Nanobody variants against a bacterial PqqD family protein

Target, PqqD family protein: MATLDQFPQRDGLYRIMPDAVAVHDRYQDRVRMLDRVASEIWLRADGETSLRDIARDIAVLGNVPIDVMYQTASILAVLMNSEGILYSSNTPETLPYHLQIPQEDQDLDRMLASMVAAGWLNQ

Starting nanobody (both chains are numbered sequentially): QVQLVESGGGLVQPGGSLRLSCAASGFTVDDYLIAWFRQAPGKEREGVSWLLVRHGVSTYVDSVKDRFTISRHNANNTVYLQMNMLKPEDTAIYYCAAQDEERILENVGGPDYWGQGTQVTVSS

All structures and binding outcomes here are computed predictions, and none has been tested by experiment.

1. Predicted binding after Ile104Val+Leu105Tyr deteriorates sharply relative to the starting design, the current lead. Both CDR3 residues originally rest against target Leu79, and Leu105 also contacts target Met80 and shares a backbone hydrogen bond with target Asp35. The variant cannot be placed reliably on the target. Valine may be too short, or tyrosine too bulky and polar, for this hydrophobic patch.

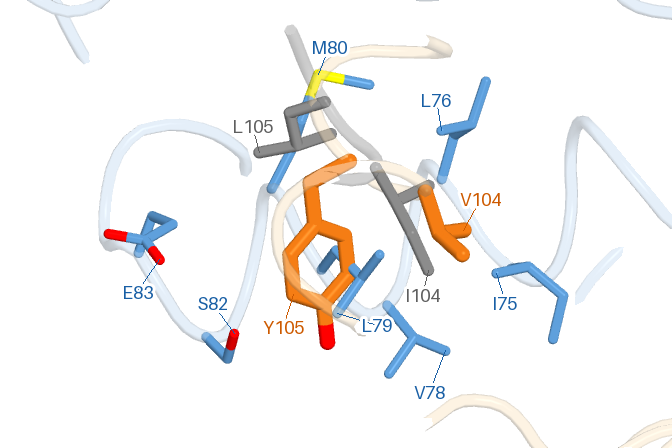
Binder edits Ile104Val+Leu105Tyr overlaid on the earlier pose near target Ile75, Leu76, Leu79 and Met80, with old side chains gray, new ones orange and target residues blue. Dashes in these pictures mark polar contacts in a single prediction; the text follows the consensus of the predictions, so the two can differ.

2. His55Ile+Glu101Asp greatly weakens predicted binding. In the current lead, His55 of CDR2 lies against target Val78, and Glu101 of CDR3 against target Leu79. No dependable binding mode emerges for the variant. Aspartate keeps the charge but may not reach the leucine, while isoleucine replaces a flat ring with a branched chain. Either could be responsible.

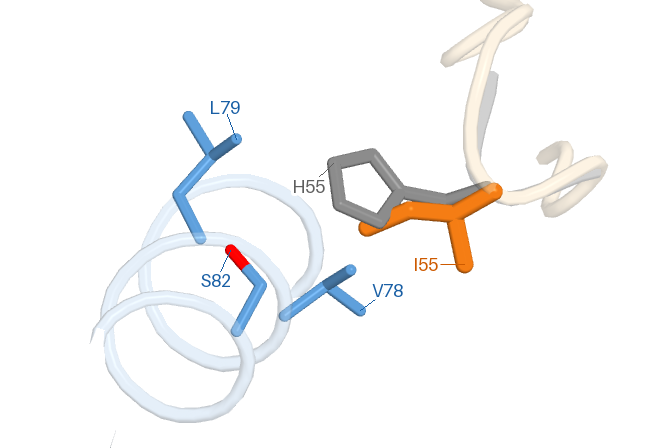
Binder edit His55Ile overlaid on the earlier pose, beside target Val78, Leu79 and Ser82.

3. Per the model, Leu52Ile+Glu106Met probably impairs recognition severely, leaving the pose uncertain. Leu52 of CDR2 sits among Ile75, Val78 and Leu79 on a target helix, whereas Glu106 of CDR3 only grazes target Met33 and Asp35. Branching closer to the backbone may spoil the fit at 52, although the lost charge at 106 could also matter.

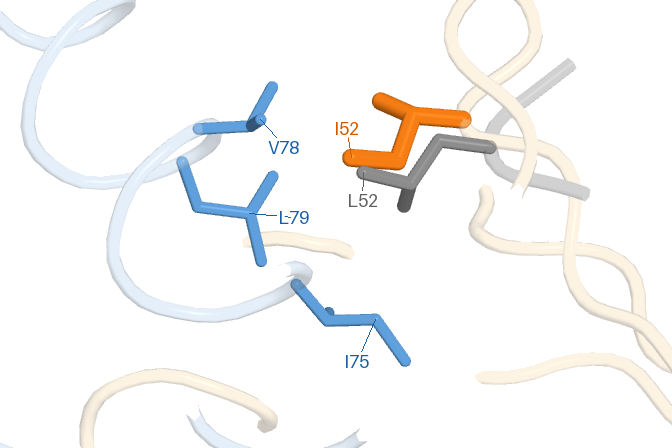
Binder edit Leu52Ile with target Ile75, Val78 and Leu79.

4. Thr59Ser+Arg103Tyr is a predicted upgrade to binding and becomes the current lead. In CDR2, Ser59 retains the threonine's contact with target Met1 but not its hydrogen bond to target Gln71. Binder Tyr60 also loses its backbone bond to Gln71. CDR3 position 103 has no persistent target contact before or after. Elsewhere, binder Trp50 meets target Ile75, binder Glu106 forms a salt bridge with target Arg32, and binder Asp62 no longer sits near the like-charged target Asp67. These shifts may underlie the gain, which cannot be assigned to either edit alone.

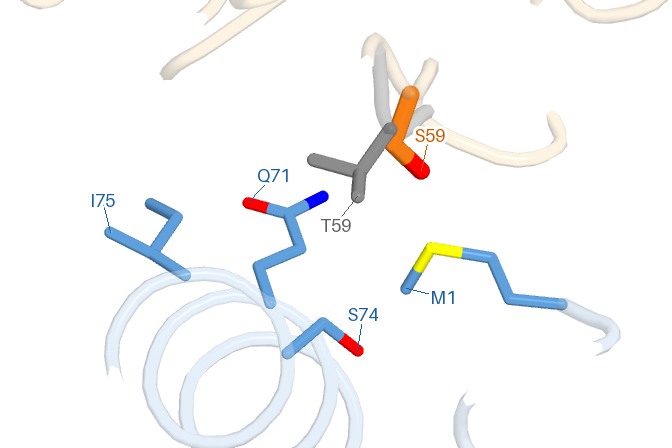
Binder edit Thr59Ser with target Met1, Gln71, Ser74 and Ile75.

5. Modelled binding after Glu101Asp+Glu106Gln falls steeply, and the complex has no well-defined arrangement. Neutral glutamine cannot keep the salt bridge from binder position 106 to target Arg32, and aspartate shortens the side chain that meets target Leu79. Glu101Asp also accompanies the decline in variant 2, which casts suspicion on it without isolating it.

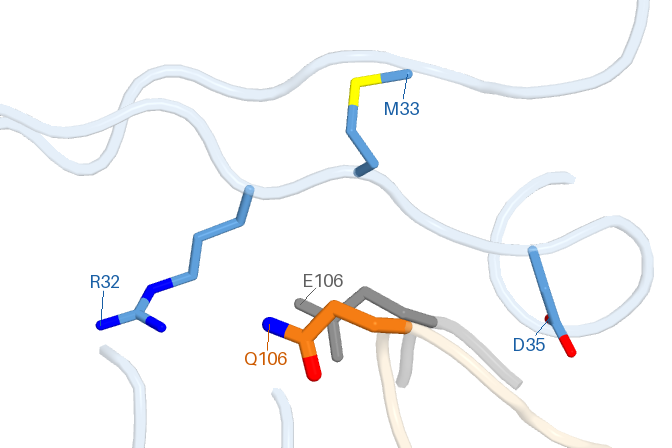
Binder edit Glu106Gln with target Arg32, Met33 and Asp35.

6. Ile104Thr+Leu105Arg markedly weakens predicted binding. In the current lead, Ile104 touches target Leu79, and Leu105 nestles against target Leu76, Leu79 and Met80. The variant finds no reliable placement. Bringing a hydroxyl and a positive charge to this nonpolar surface is likely costly, since both groups would give up water with little in return.

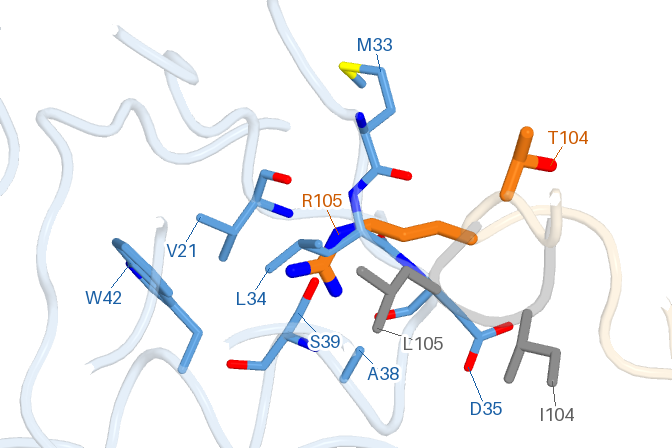
Binder edits Ile104Thr+Leu105Arg overlaid on the earlier pose, with target residues including Met33, Leu34, Asp35 and Trp42.

7. According to the model, Trp50Leu+Leu52Tyr+Glu106Asp probably disrupts recognition to a large degree. The edits shrink the CDR2 side chain against target Ile75, enlarge the one among target Ile75, Val78 and Leu79, and shorten the acid paired with target Arg32. With no trustworthy pose, the three effects cannot be separated.

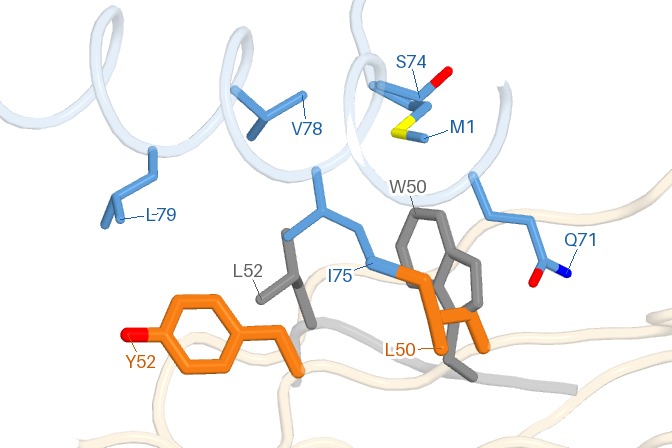
Binder edits Trp50Leu+Leu52Tyr with target Gln71, Ser74, Ile75, Val78 and Leu79.

8. Ser59Leu+Val108Phe is computed to be roughly neutral for binding and is not carried forward. Leu59 exchanges target Met1 for Ser74 and Ile75. In CDR3, Val108 lies against target Asp35 and Leu76, whereas Phe108 reaches Thr72, Ile75 and Leu76, keeping the backbone hydrogen bond to Asp35. Binder Leu105 loses its contact with Leu76. Both sites appear to accommodate larger nonpolar groups, with gains perhaps offset by losses.

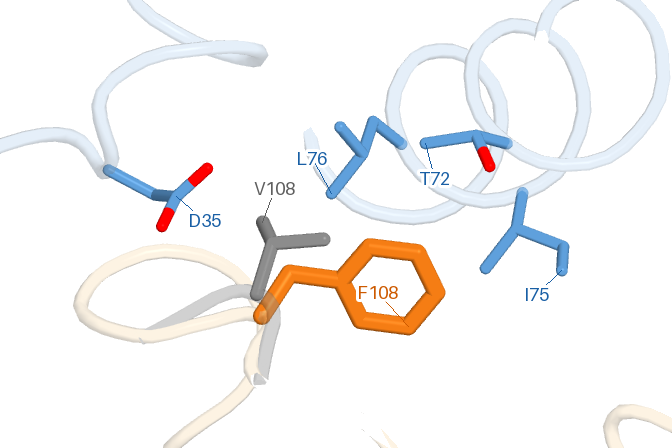
Binder edit Val108Phe with target Asp35, Thr72, Ile75 and Leu76.

9. Predicted binding after Ser59Thr+Glu102Gln+Val108Thr improves, and this variant becomes the current lead. Thr108, similar in shape to valine, keeps the existing contacts with target Asp35 and Leu76 and adds a side-chain hydrogen bond to Asp35. The restored Thr59 rests against target Gln71, and binder Tyr60 regains its backbone bond to that residue. Binder Asp62 gains a backbone bond to target Asp67, though their like charges are close again. CDR3 position 102 loses its backbone bond to target Arg32. A hydroxyl suits the target aspartate and plausibly helps, but the edits are only seen together.

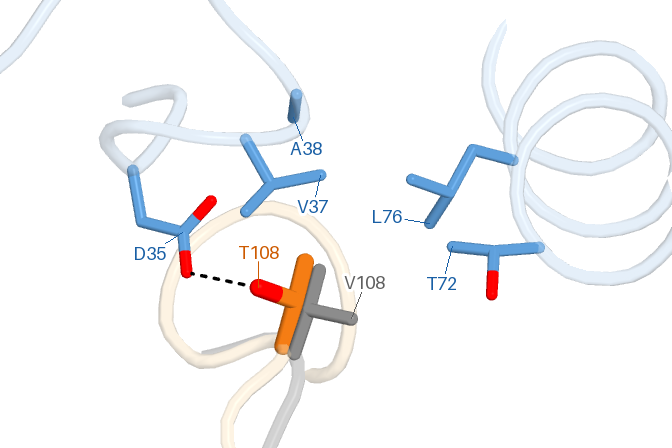
Binder edit Val108Thr with target Asp35, Val37, Ala38, Thr72 and Leu76.

10. Arg54Lys+Pro111Met strengthens predicted binding, and both edits enter the current lead. Neither position, in CDR2 and CDR3 respectively, makes a lasting target contact before or after. Binder Thr108 now leans against target Val37 instead of Asp35 while keeping its hydrogen bonds, and Leu33 of CDR1 largely withdraws from target Ile75. The contacts do not explain the gain, which may reflect altered loop conformation.

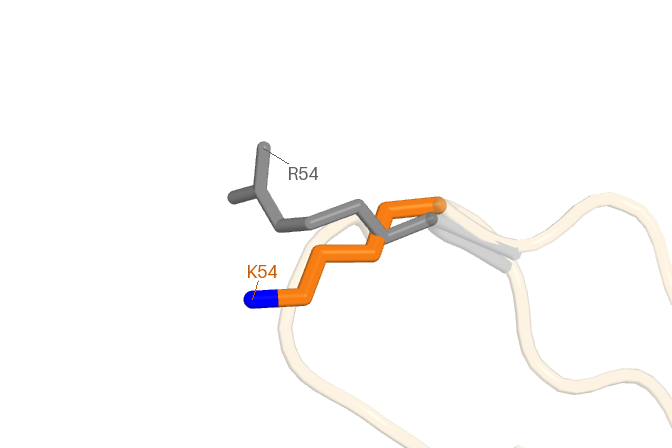
Binder edit Arg54Lys, with no target residue near enough to be drawn.

11. Per the model, His55Lys+Thr108Met probably impairs recognition substantially. Binder position 55 moves from target Val78 to Leu79 and Ser82. Met108 keeps the backbone bond to target Asp35, loses the side-chain bond, and trades target Val37 for Thr72 and Ile75. Binder Leu105 loses target Leu76, and a regained salt bridge from binder Glu106 to target Arg32 does not compensate. Phe108 makes the same contacts in the neutral variant 8, so the lost hydroxyl or the new lysine is a likelier cause than bulk at 108.

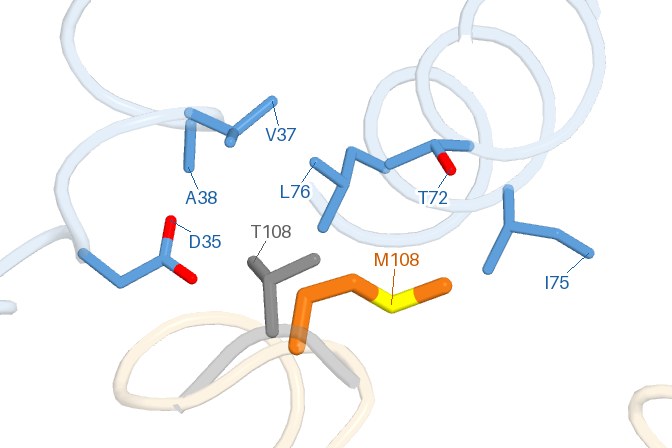
Binder edit Thr108Met with target Asp35, Val37, Thr72, Ile75 and Leu76.

12. Leu52Arg+Leu105Val is a major predicted downgrade to binding, with no convincing docked structure. Arginine puts a charge where Leu52 meets target Ile75, Val78 and Leu79. Valine may be too short to fill the site of Leu105, which in the current lead touches target Leu34, Leu76, Leu79 and Met80. Two central hydrophobic contacts are thus altered at once.

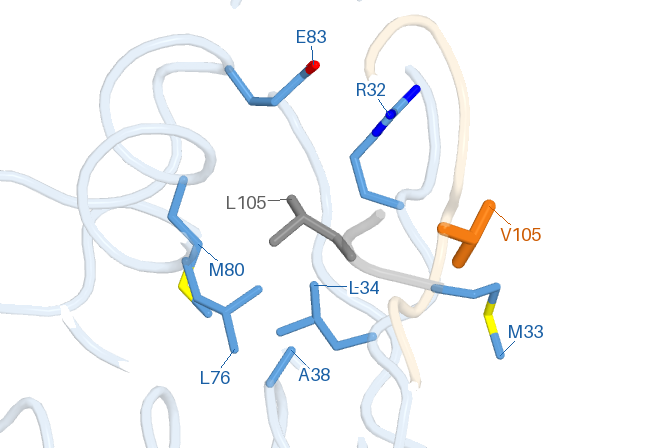
Binder edit Leu105Val overlaid on the earlier pose, with target residues including Leu34, Leu76 and Met80.

13. Computed binding after Glu106Tyr+Asn107Tyr deteriorates greatly. Where Glu106 only brushes the target, Tyr106 lies against target Arg32 and Leu34 and hydrogen-bonds to target Glu83. Its CDR3 neighbour at 107 remains marginal to target Asp35. However, binder Leu105 loses target Leu34, and binder Thr108 loses target Val37 and Leu76. The two rings may gain peripheral contacts at the price of unseating the loop's anchors.

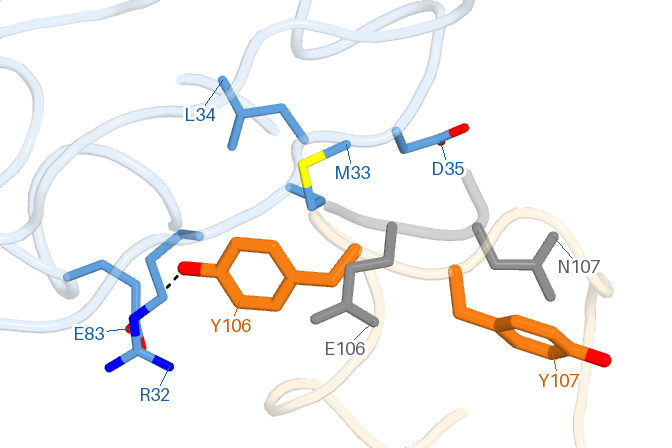
Binder edits Glu106Tyr+Asn107Tyr with target Arg32, Met33, Leu34, Asp35 and Glu83.

14. Leu33Ile+Leu105Ile considerably weakens predicted binding. Binder position 33 stays at the fringe, skimming target Ile75 and now Leu79. Ile105 keeps target Leu34, Met80 and the backbone bond to Asp35, but gives up Leu76 and Leu79 for Arg32. Binder Glu106 pairs with target Arg32, while binder Val57 loses target Val78 and binder Asp62 loses its bond to target Asp67. The loosened hold on the helix suggests that shape matters at 105 as well as hydrophobicity, though the edit at 33 may contribute.

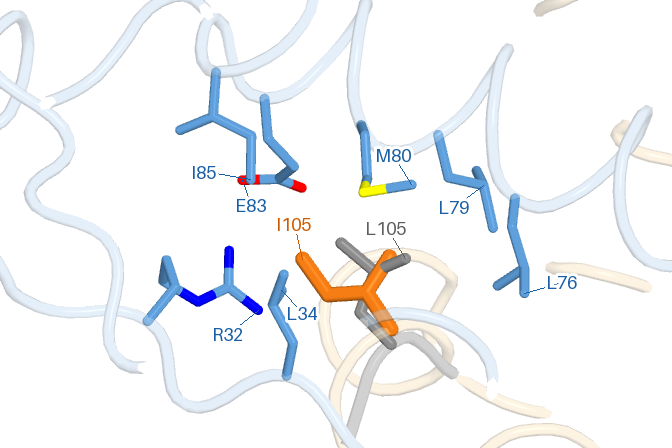
Binder edit Leu105Ile with target residues including Arg32, Leu34, Leu76, Leu79 and Met80.

15. In the model, Ile104Asp+Leu105Ile+Glu106Val probably impairs recognition heavily, and the pose is unresolved. Aspartate replaces a nonpolar partner of target Leu79 with a charge, Leu105Ile repeats the change of shape in variant 14, and valine removes an acid near target Met33 and Asp35. Three consecutive β-branched or charged substitutions may also distort this stretch of CDR3.

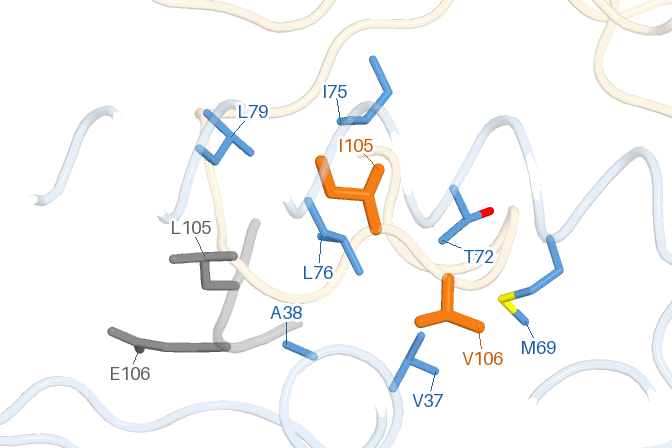
Binder edits Leu105Ile+Glu106Val overlaid on the earlier pose, with target residues including Val37, Ala38, Leu76 and Leu79.

16. Leu52Met+Asn107Arg is a predicted downgrade to binding. Met52 touches the same target residues as leucine, Ile75, Val78 and Leu79, and Arg107 only grazes target Asp35, as asparagine does. The contacts offer no explanation, although flexible methionine might fit the helix less snugly.

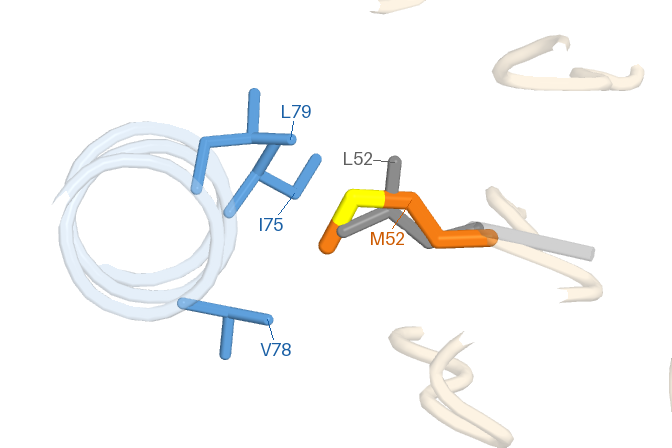
Binder edit Leu52Met with target Ile75, Val78 and Leu79.

The best design overall is variant 10, which is predicted to bind far better than the start and has a confidently modelled interface. Its net edits are Arg54Lys+Glu102Gln+Arg103Tyr+Val108Thr+Pro111Met, position 59 having returned to threonine.

Final nanobody: QVQLVESGGGLVQPGGSLRLSCAASGFTVDDYLIAWFRQAPGKEREGVSWLLVKHGVSTYVDSVKDRFTISRHNANNTVYLQMNMLKPEDTAIYYCAAQDEQYILENTGGMDYWGQGTQVTVSS

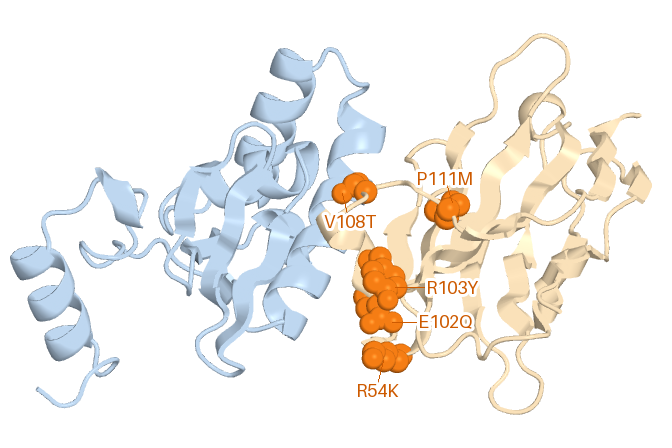
The final complex, with the target pale blue, the binder pale orange and side chains that differ from the start shown as orange spheres.

The predictions favor a binder that covers the target's hydrophobic helical face at Ile75, Leu76, Val78, Leu79 and Met80. Leucines at binder positions 52 and 105 form the core, flanked by His55 and Val57 against target Val78 and by Glu101 and Ile104 against target Leu79. Beside this patch, target Asp35 bonds to the binder backbone at 105 and 108, and it appears well served by a small hydroxyl-bearing side chain, threonine, at 108. Further along the helix, binder Trp50, Thr59 and Tyr60 engage target Gln71, while framework residues Val61 and Asp62 meet target Asp67.

The predictions disfavor charged, aromatic or β-branched replacements of the two leucines, smaller or polar residues at 104, aspartate at 101 and paired aromatic rings at 106 and 107. Each of these appears only alongside other edits, so the individual attributions remain inferences. A salt bridge to target Arg32 seems dispensable, and extra contacts at the rim do not appear to repay a loss of hydrophobic contact at the core.